# Single substitutions in a minibinder against an AsnC family regulator

The target was an AsnC family transcriptional regulator from Alphaproteobacteria, with the sequence: MAERVGSSAASCWRRVRALEAGGVLGRTVRLVDRNQVGCPVDVICQVRLKSHEEQLGAAFERFVRHQPNILDCYSMSGDWDYLLRVVAADIADYEQFLMRVLLRHEAVATASSHFALSCVKSDTALPV

The starting design was an 84-residue helical minibinder: NEAEQLEQFMYEARAVLKAVLKRAKRKGDDEAVEELEELLEKAENLIEAFEAGRDNMPEEEVEEFREELVEIFDRVFEIARENR

Backbone model:
Amino acid sequence: MAERVGSSAASCWRRVRALEAGGVLGRTVRLVDRNQVGCPVDVICQVRLKSHEEQLGAAFERFVRHQPNILDCYSMSGDWDYLLRVVAADIADYEQFLMRVLLRHEAVATASSHFALSCVKSDTALPV
Amino acid sequence: NEAEQLEQFMYEARAVLKAVLKRAKRKGDDEAVEELEELLEKAENLIEAFEAGRDNMPEEEVEEFREELVEIFDRVFEIARENR
Repeated sequence: MAERVGSSAASCWRRVRALEAGGVLGRTVRLVDRNQVGCPVDVICQVRLKSHEEQLGAAFERFVRHQPNILDCYSMSGDWDYLLRVVAADIADYEQFLMRVLLRHEAVATASSHFALSCVKSDTALPV
Repeated sequence: NEAEQLEQFMYEARAVLKAVLKRAKRKGDDEAVEELEELLEKAENLIEAFEAGRDNMPEEEVEEFREELVEIFDRVFEIARENR
């Protein structure tokens, strides 16, 4: 029992390090259950910018890249300019981000929030 | 402005509440349905009061509405997670 637990864990960790050193693995990320790490609120947020001027878009995209709570950002066709996936610890945390950070950004005209009630499927691998 | 942004957030929160209530009814969770119907009534009353006073509402009053809305919505979302 002790051999299985200790030996298996150490062996697995050495294998991961070898793959990283060989360049087989790119940047390492950990997949976590968002409820287990205190980010149970998941919001799909659509953003409209004040205008389509290139410098406003560039400023907004730079802002997004520095926000650790924004996990995804897509430039959109249609009436909205961007779609964001935003995570938060609770509703109060999200509301503070929305009202005090996102809507206060110089480029942002308005935003629309759609709260995820559950995550039915989320994959990182592309289908072949 | 901030009042318009809060009003939009209130409508979005009400839409979530109605969706969670509909799901609880479909699953026959009577305890959740009863609590969600009470929360919906609170939310509707809050929105109605906000709309009635919106044009002349001082900033501190807007903050009170925001805090109450967040408390209601936080409980709704908690029920949604526990219920499935």

The site on the target combined a helical surface, running from Ile91 to Arg104, with a strand bearing Ala111, Ser112, Ser113 and Phe115. Pro40, Val41 and Leu117 added further nonpolar surface. The binder approached with its first and third helices. All structures and binding effects described here were computed, not measured. Each variant carried one substitution and was compared with the incumbent, the best design up to that point.

## Q5H

After Q5H, the binder was predicted to bind more tightly, and this variant became the incumbent. In helix 1, Gln5 had rested against the target's Met99 and Leu103, and histidine kept both partners. Its flat ring may have fitted this nonpolar patch better than a flexible amide, although the contacts alone did not explain the gain.

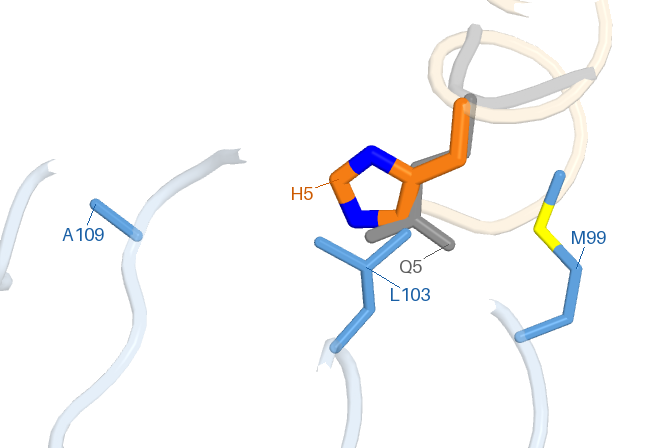
Q5H beside target Met99, Leu103 and Ala109, with the old side chain in gray, the new one in orange and target residues in blue. Throughout, dashed lines are the polar contacts of just the one model drawn; the description keeps to bonds found in a majority of the models.

## E12K

In the E12K variant, the modelled association was far weaker than in the incumbent. Glu12, in helix 1, had lain along the target strand, hydrogen bonding to Ser112 and the backbone of Ser113. With lysine, no reliable binding arrangement emerged. Replacing a hydrogen bond acceptor with a positively charged donor probably disrupted this attachment.

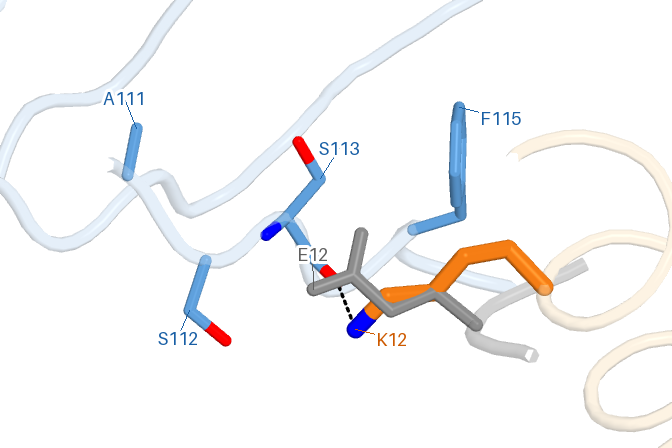
E12K with target Ala111, Ser112, Ser113 and Phe115.

## F9L

The binder bearing F9L was expected to engage the target less tightly than the incumbent. Phe9 of helix 1 had nestled among target Tyr94, Glu95, Leu98, Met99 and Phe115. The smaller leucine lost Tyr94 and Met99, suggesting that it underfilled the pocket. Nearby, binder Gln8 lost its hydrogen bond to target Ala111, and binder Glu12 shifted its contacts along the target strand toward His114 and Phe115.

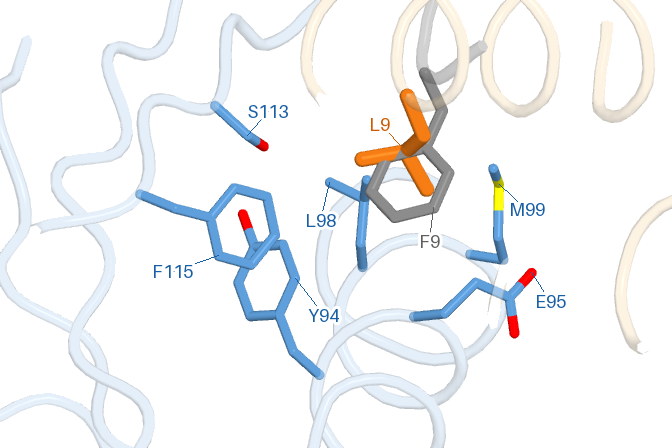
F9L among target Tyr94, Glu95, Leu98, Met99 and Phe115.

## F73Y

After F73Y, predicted binding was looser. Phe73, in helix 3, had touched both Ile91 and Phe115 of the target, whereas tyrosine retained only Ile91. The added hydroxyl may have been hard to accommodate in these nonpolar surroundings, displacing the ring.

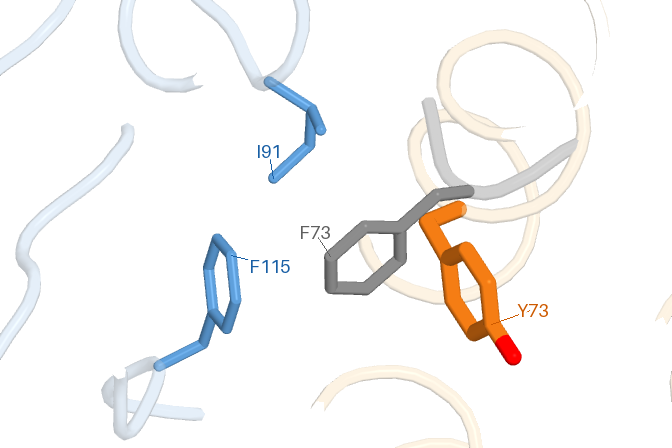
F73Y with target Ile91 and Phe115.

## A19M

In the A19M variant, computed binding was about as strong as in the incumbent, so alanine stayed. Ala19 of helix 1 had only grazed target Leu117, and the longer methionine settled against it. The added contact may have been offset by the cost of immobilizing a flexible side chain.

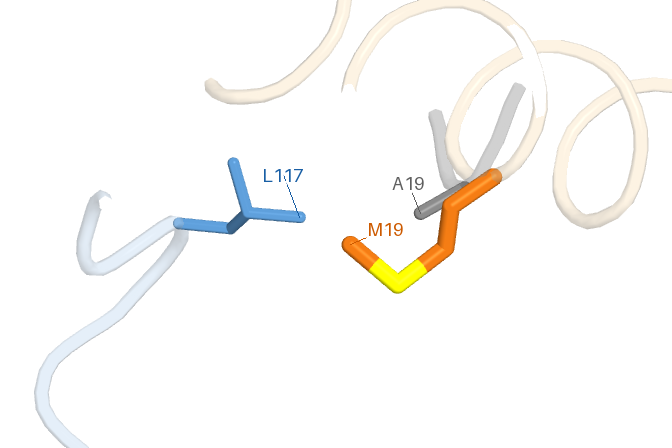
A19M beside target Leu117.

## R66K

The binder bearing R66K was predicted to hold the target about as tightly as the incumbent, and was not retained. Lysine preserved the packing and salt bridge between this helix 3 position and target Glu95, while removing the close approach to the positive charge of target Arg100. Either basic residue therefore appeared adequate.

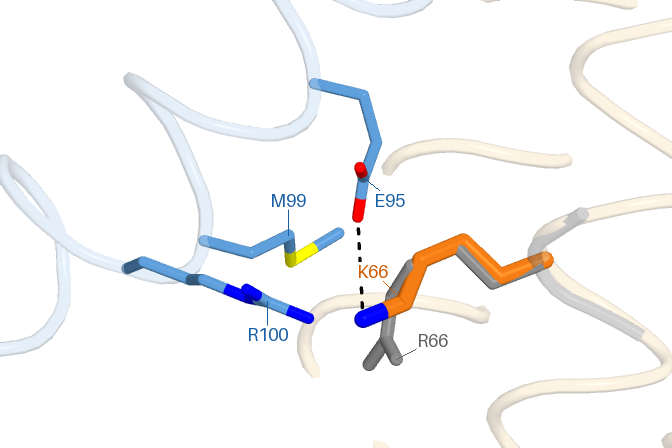
R66K with target Glu95, Met99 and Arg100.

## A43M

After A43M, the binder was expected to bind more tightly, and the substitution joined Q5H in the incumbent. Position 43 lay in helix 2, where neither residue made persistent contact with the target. The interface thus offered no explanation, though better packing within the binder was one possibility.

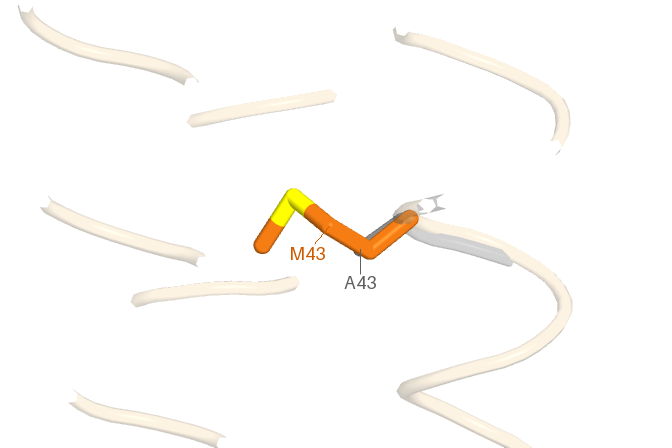
A43M, with no target residue near enough to be drawn.

## H5M

In the H5M variant, the predicted interaction was weaker than in the incumbent. Methionine met the same target residues as histidine, Met99 and Leu103, so the contacts did not account for the difference. Taken with the glutamine result, this suggested that ring shape mattered more here than hydrophobicity alone.

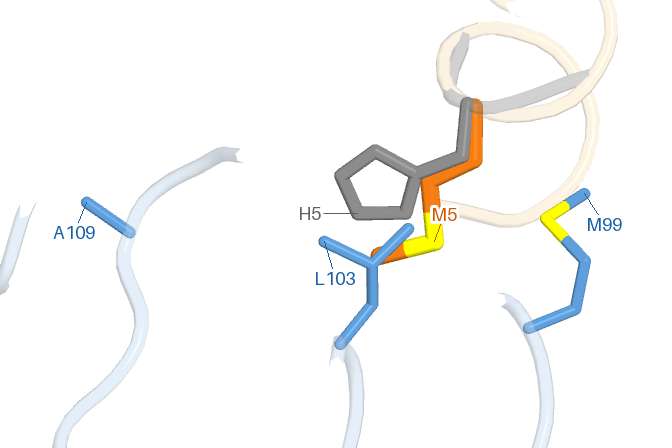
H5M with target Met99, Leu103 and Ala109.

## F73H

The binder bearing F73H was modelled as engaging the target less tightly than the incumbent. Histidine still reached target Ile91 and Phe115, but with a smaller, more polar ring. Since tyrosine had also fared worse, the position seemed to prefer a wholly nonpolar side chain.

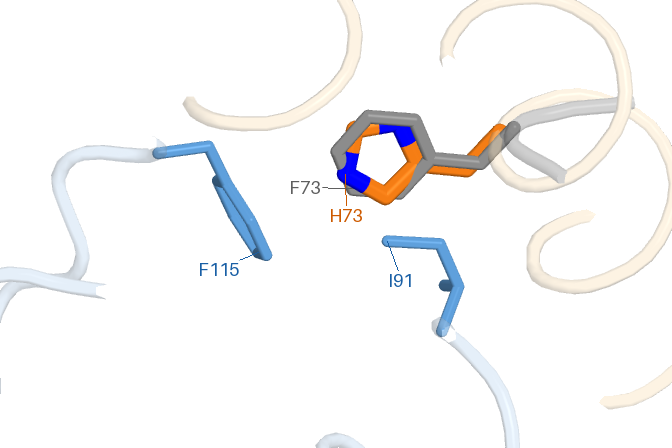
F73H beside target Ile91 and Phe115.

## E2D

After E2D, predicted binding was much as before, and the incumbent stood. Glu2, at the start of helix 1, had formed salt bridges with target Arg100 and Arg104. The shorter aspartate kept only the latter, implying that the bridge to Arg100 contributed little.

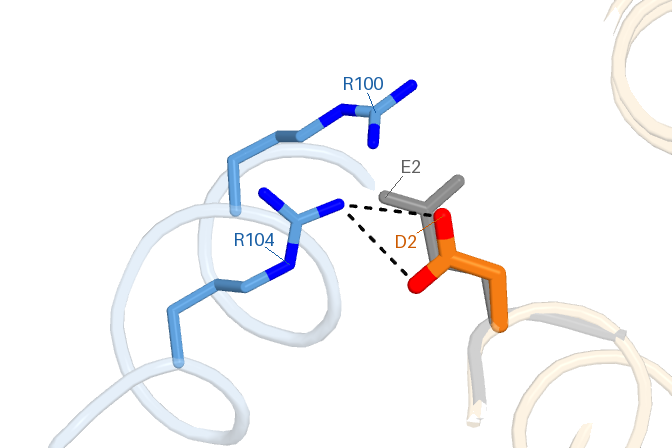
E2D with target Arg100 and Arg104.

## Q8E

In the Q8E variant, computed affinity was lower than in the incumbent. Gln8 of helix 1 had hydrogen bonded to target Thr110 and the backbone of Ala111, while glutamate only brushed them. Unlike an amide, a carboxylate cannot donate a hydrogen bond, which may explain the loss. Binder Glu12 also gave up its packing against target Ser112 and its bond to the Ser113 backbone, although it gained contact with Phe115.

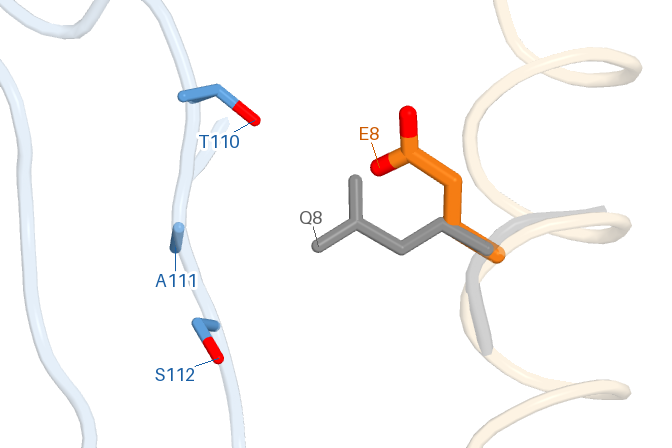
Q8E with target Thr110, Ala111 and Ser112.

## H5G

The binder bearing H5G was predicted to grip the target less firmly than the incumbent. Without a side chain, position 5 scarcely reached target Met99 and Leu103, and binder Asp74 also lost contact with target Ile91. Besides uncovering the nonpolar patch, glycine may have destabilized helix 1.

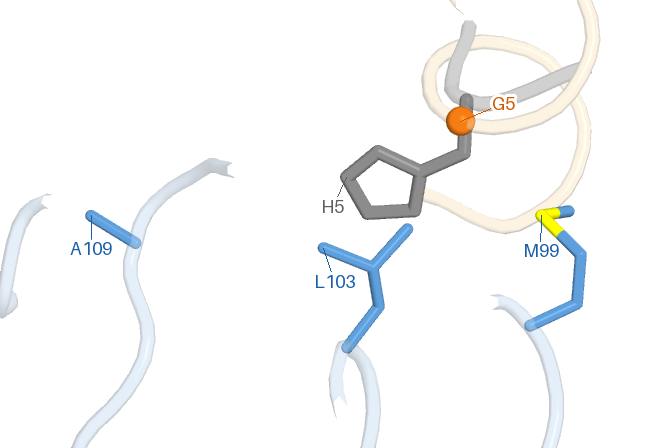
H5G beside target Met99, Leu103 and Ala109.

## A80I

After A80I, the binder was expected to bind more loosely. Ala80, in helix 3, had made only marginal contact with target Leu117. Isoleucine pressed against that residue, but binder Val20 no longer did. The branched side chain may have crowded out an existing interaction in making its own.

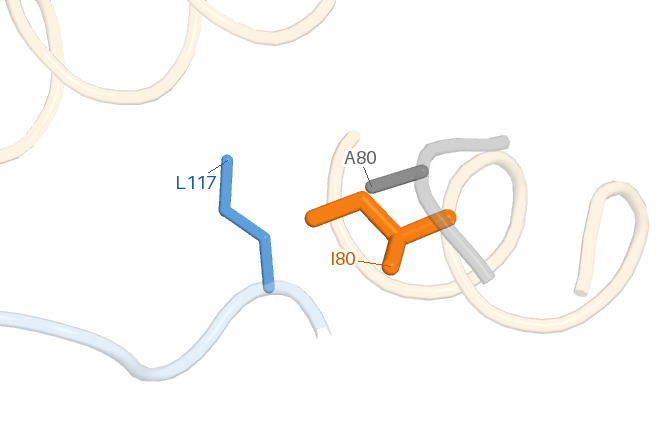
A80I beside target Leu117.

## E12N

In the E12N variant, predicted binding was far weaker than in the incumbent. Asparagine retained the hydrogen bond to the backbone of target Ser113 but lost glutamate's packing along Ser112 and Ser113. A new contact between binder Phe9 and target Ile91 did not compensate. With lysine also strongly disfavored, the strand appeared to need glutamate's combination of reach and carboxylate chemistry.

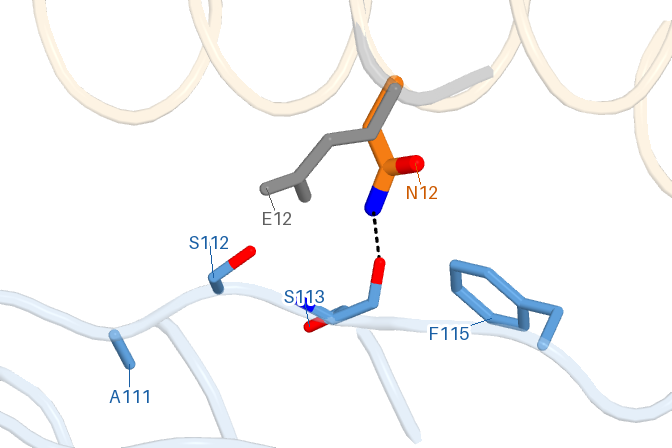
E12N with target Ala111, Ser112, Ser113 and Phe115.

## D74T

The binder bearing D74T was predicted to engage the target more tightly than the incumbent, and replaced it. Asp74 of helix 3 had leaned on target Ile91, whereas threonine only skimmed Ile91 and Ala92. Binder Val70 also lost its contact with Ile91. Added packing could not explain the gain, which may instead have come from removing a charge from beside a hydrophobic surface.

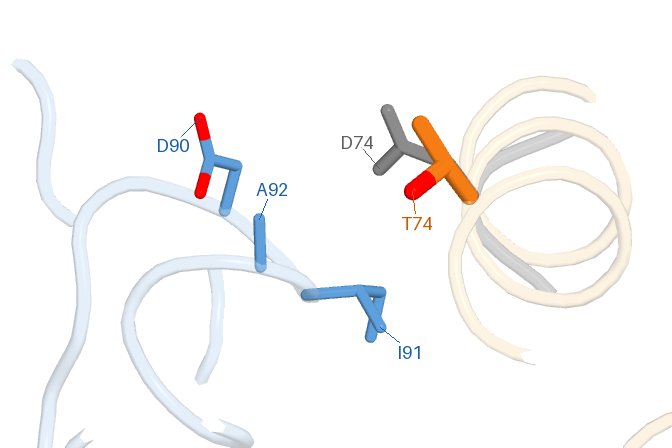
D74T with target Asp90, Ile91 and Ala92.

## F77G

After F77G, modelled binding was looser. Phe77 of helix 3 had covered target Val41 and Ile91, while glycine made no lasting contact, and binder Arg23 also parted from target Leu117. Lost hydrophobic burial and a more flexible helix were both plausible causes.

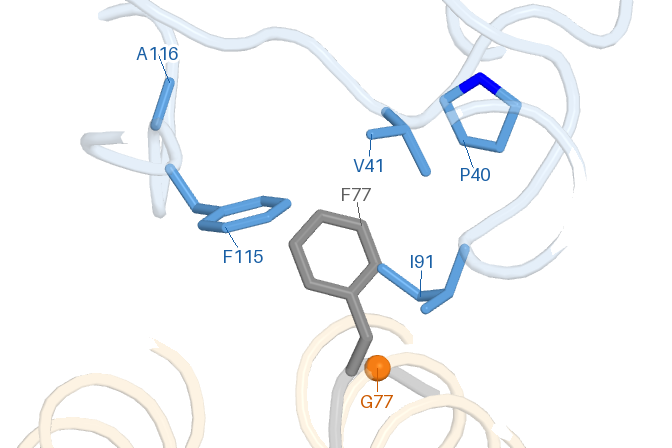
F77G with target Pro40, Val41, Ile91, Phe115 and Ala116.

## Q5H+A43M+D74T

The best design overall carried Q5H+A43M+D74T and was predicted to bind far more tightly than the starting design, with a confidently modelled interface. Its sequence was: NEAEHLEQFMYEARAVLKAVLKRAKRKGDDEAVEELEELLEKMENLIEAFEAGRDNMPEEEVEEFREELVEIFTRVFEIARENR

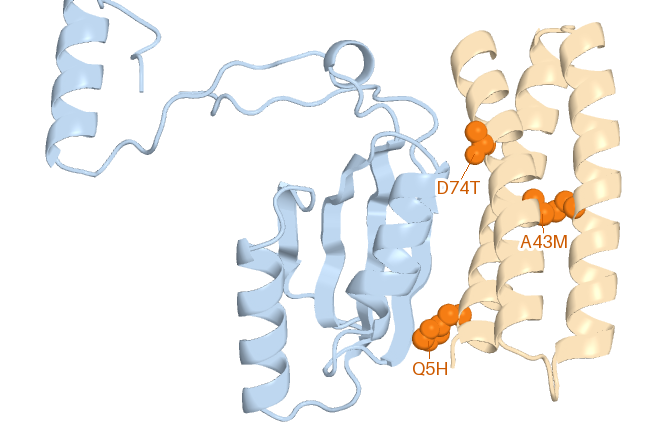
The final complex, with the target in pale blue, the binder in pale orange and the side chains of Q5H+A43M+D74T as orange spheres.

On binder helix 1, the predictions favored glutamate at position 12 most strongly, accompanied by glutamine at 8 for hydrogen bonding to the target strand. They also favored phenylalanine at 9, between the target's helix and strand, and histidine at 5 against target Met99 and Leu103. On helix 3, they favored phenylalanines at 73 and 77 over the surface formed by target Val41, Ile91 and Phe115, with neutral threonine preferred to aspartate at 74. Methionine at binder position 43 helped from outside the interface, while the salt bridges from positions 2 and 66 tolerated substitutions that conserved charge.

The predictions argued against shrinking the aromatic side chains, adding polarity at binder position 73 or placing a negative charge at 8. Extra bulk directed at target Leu117 brought no predicted benefit from binder position 19 and was detrimental from position 80.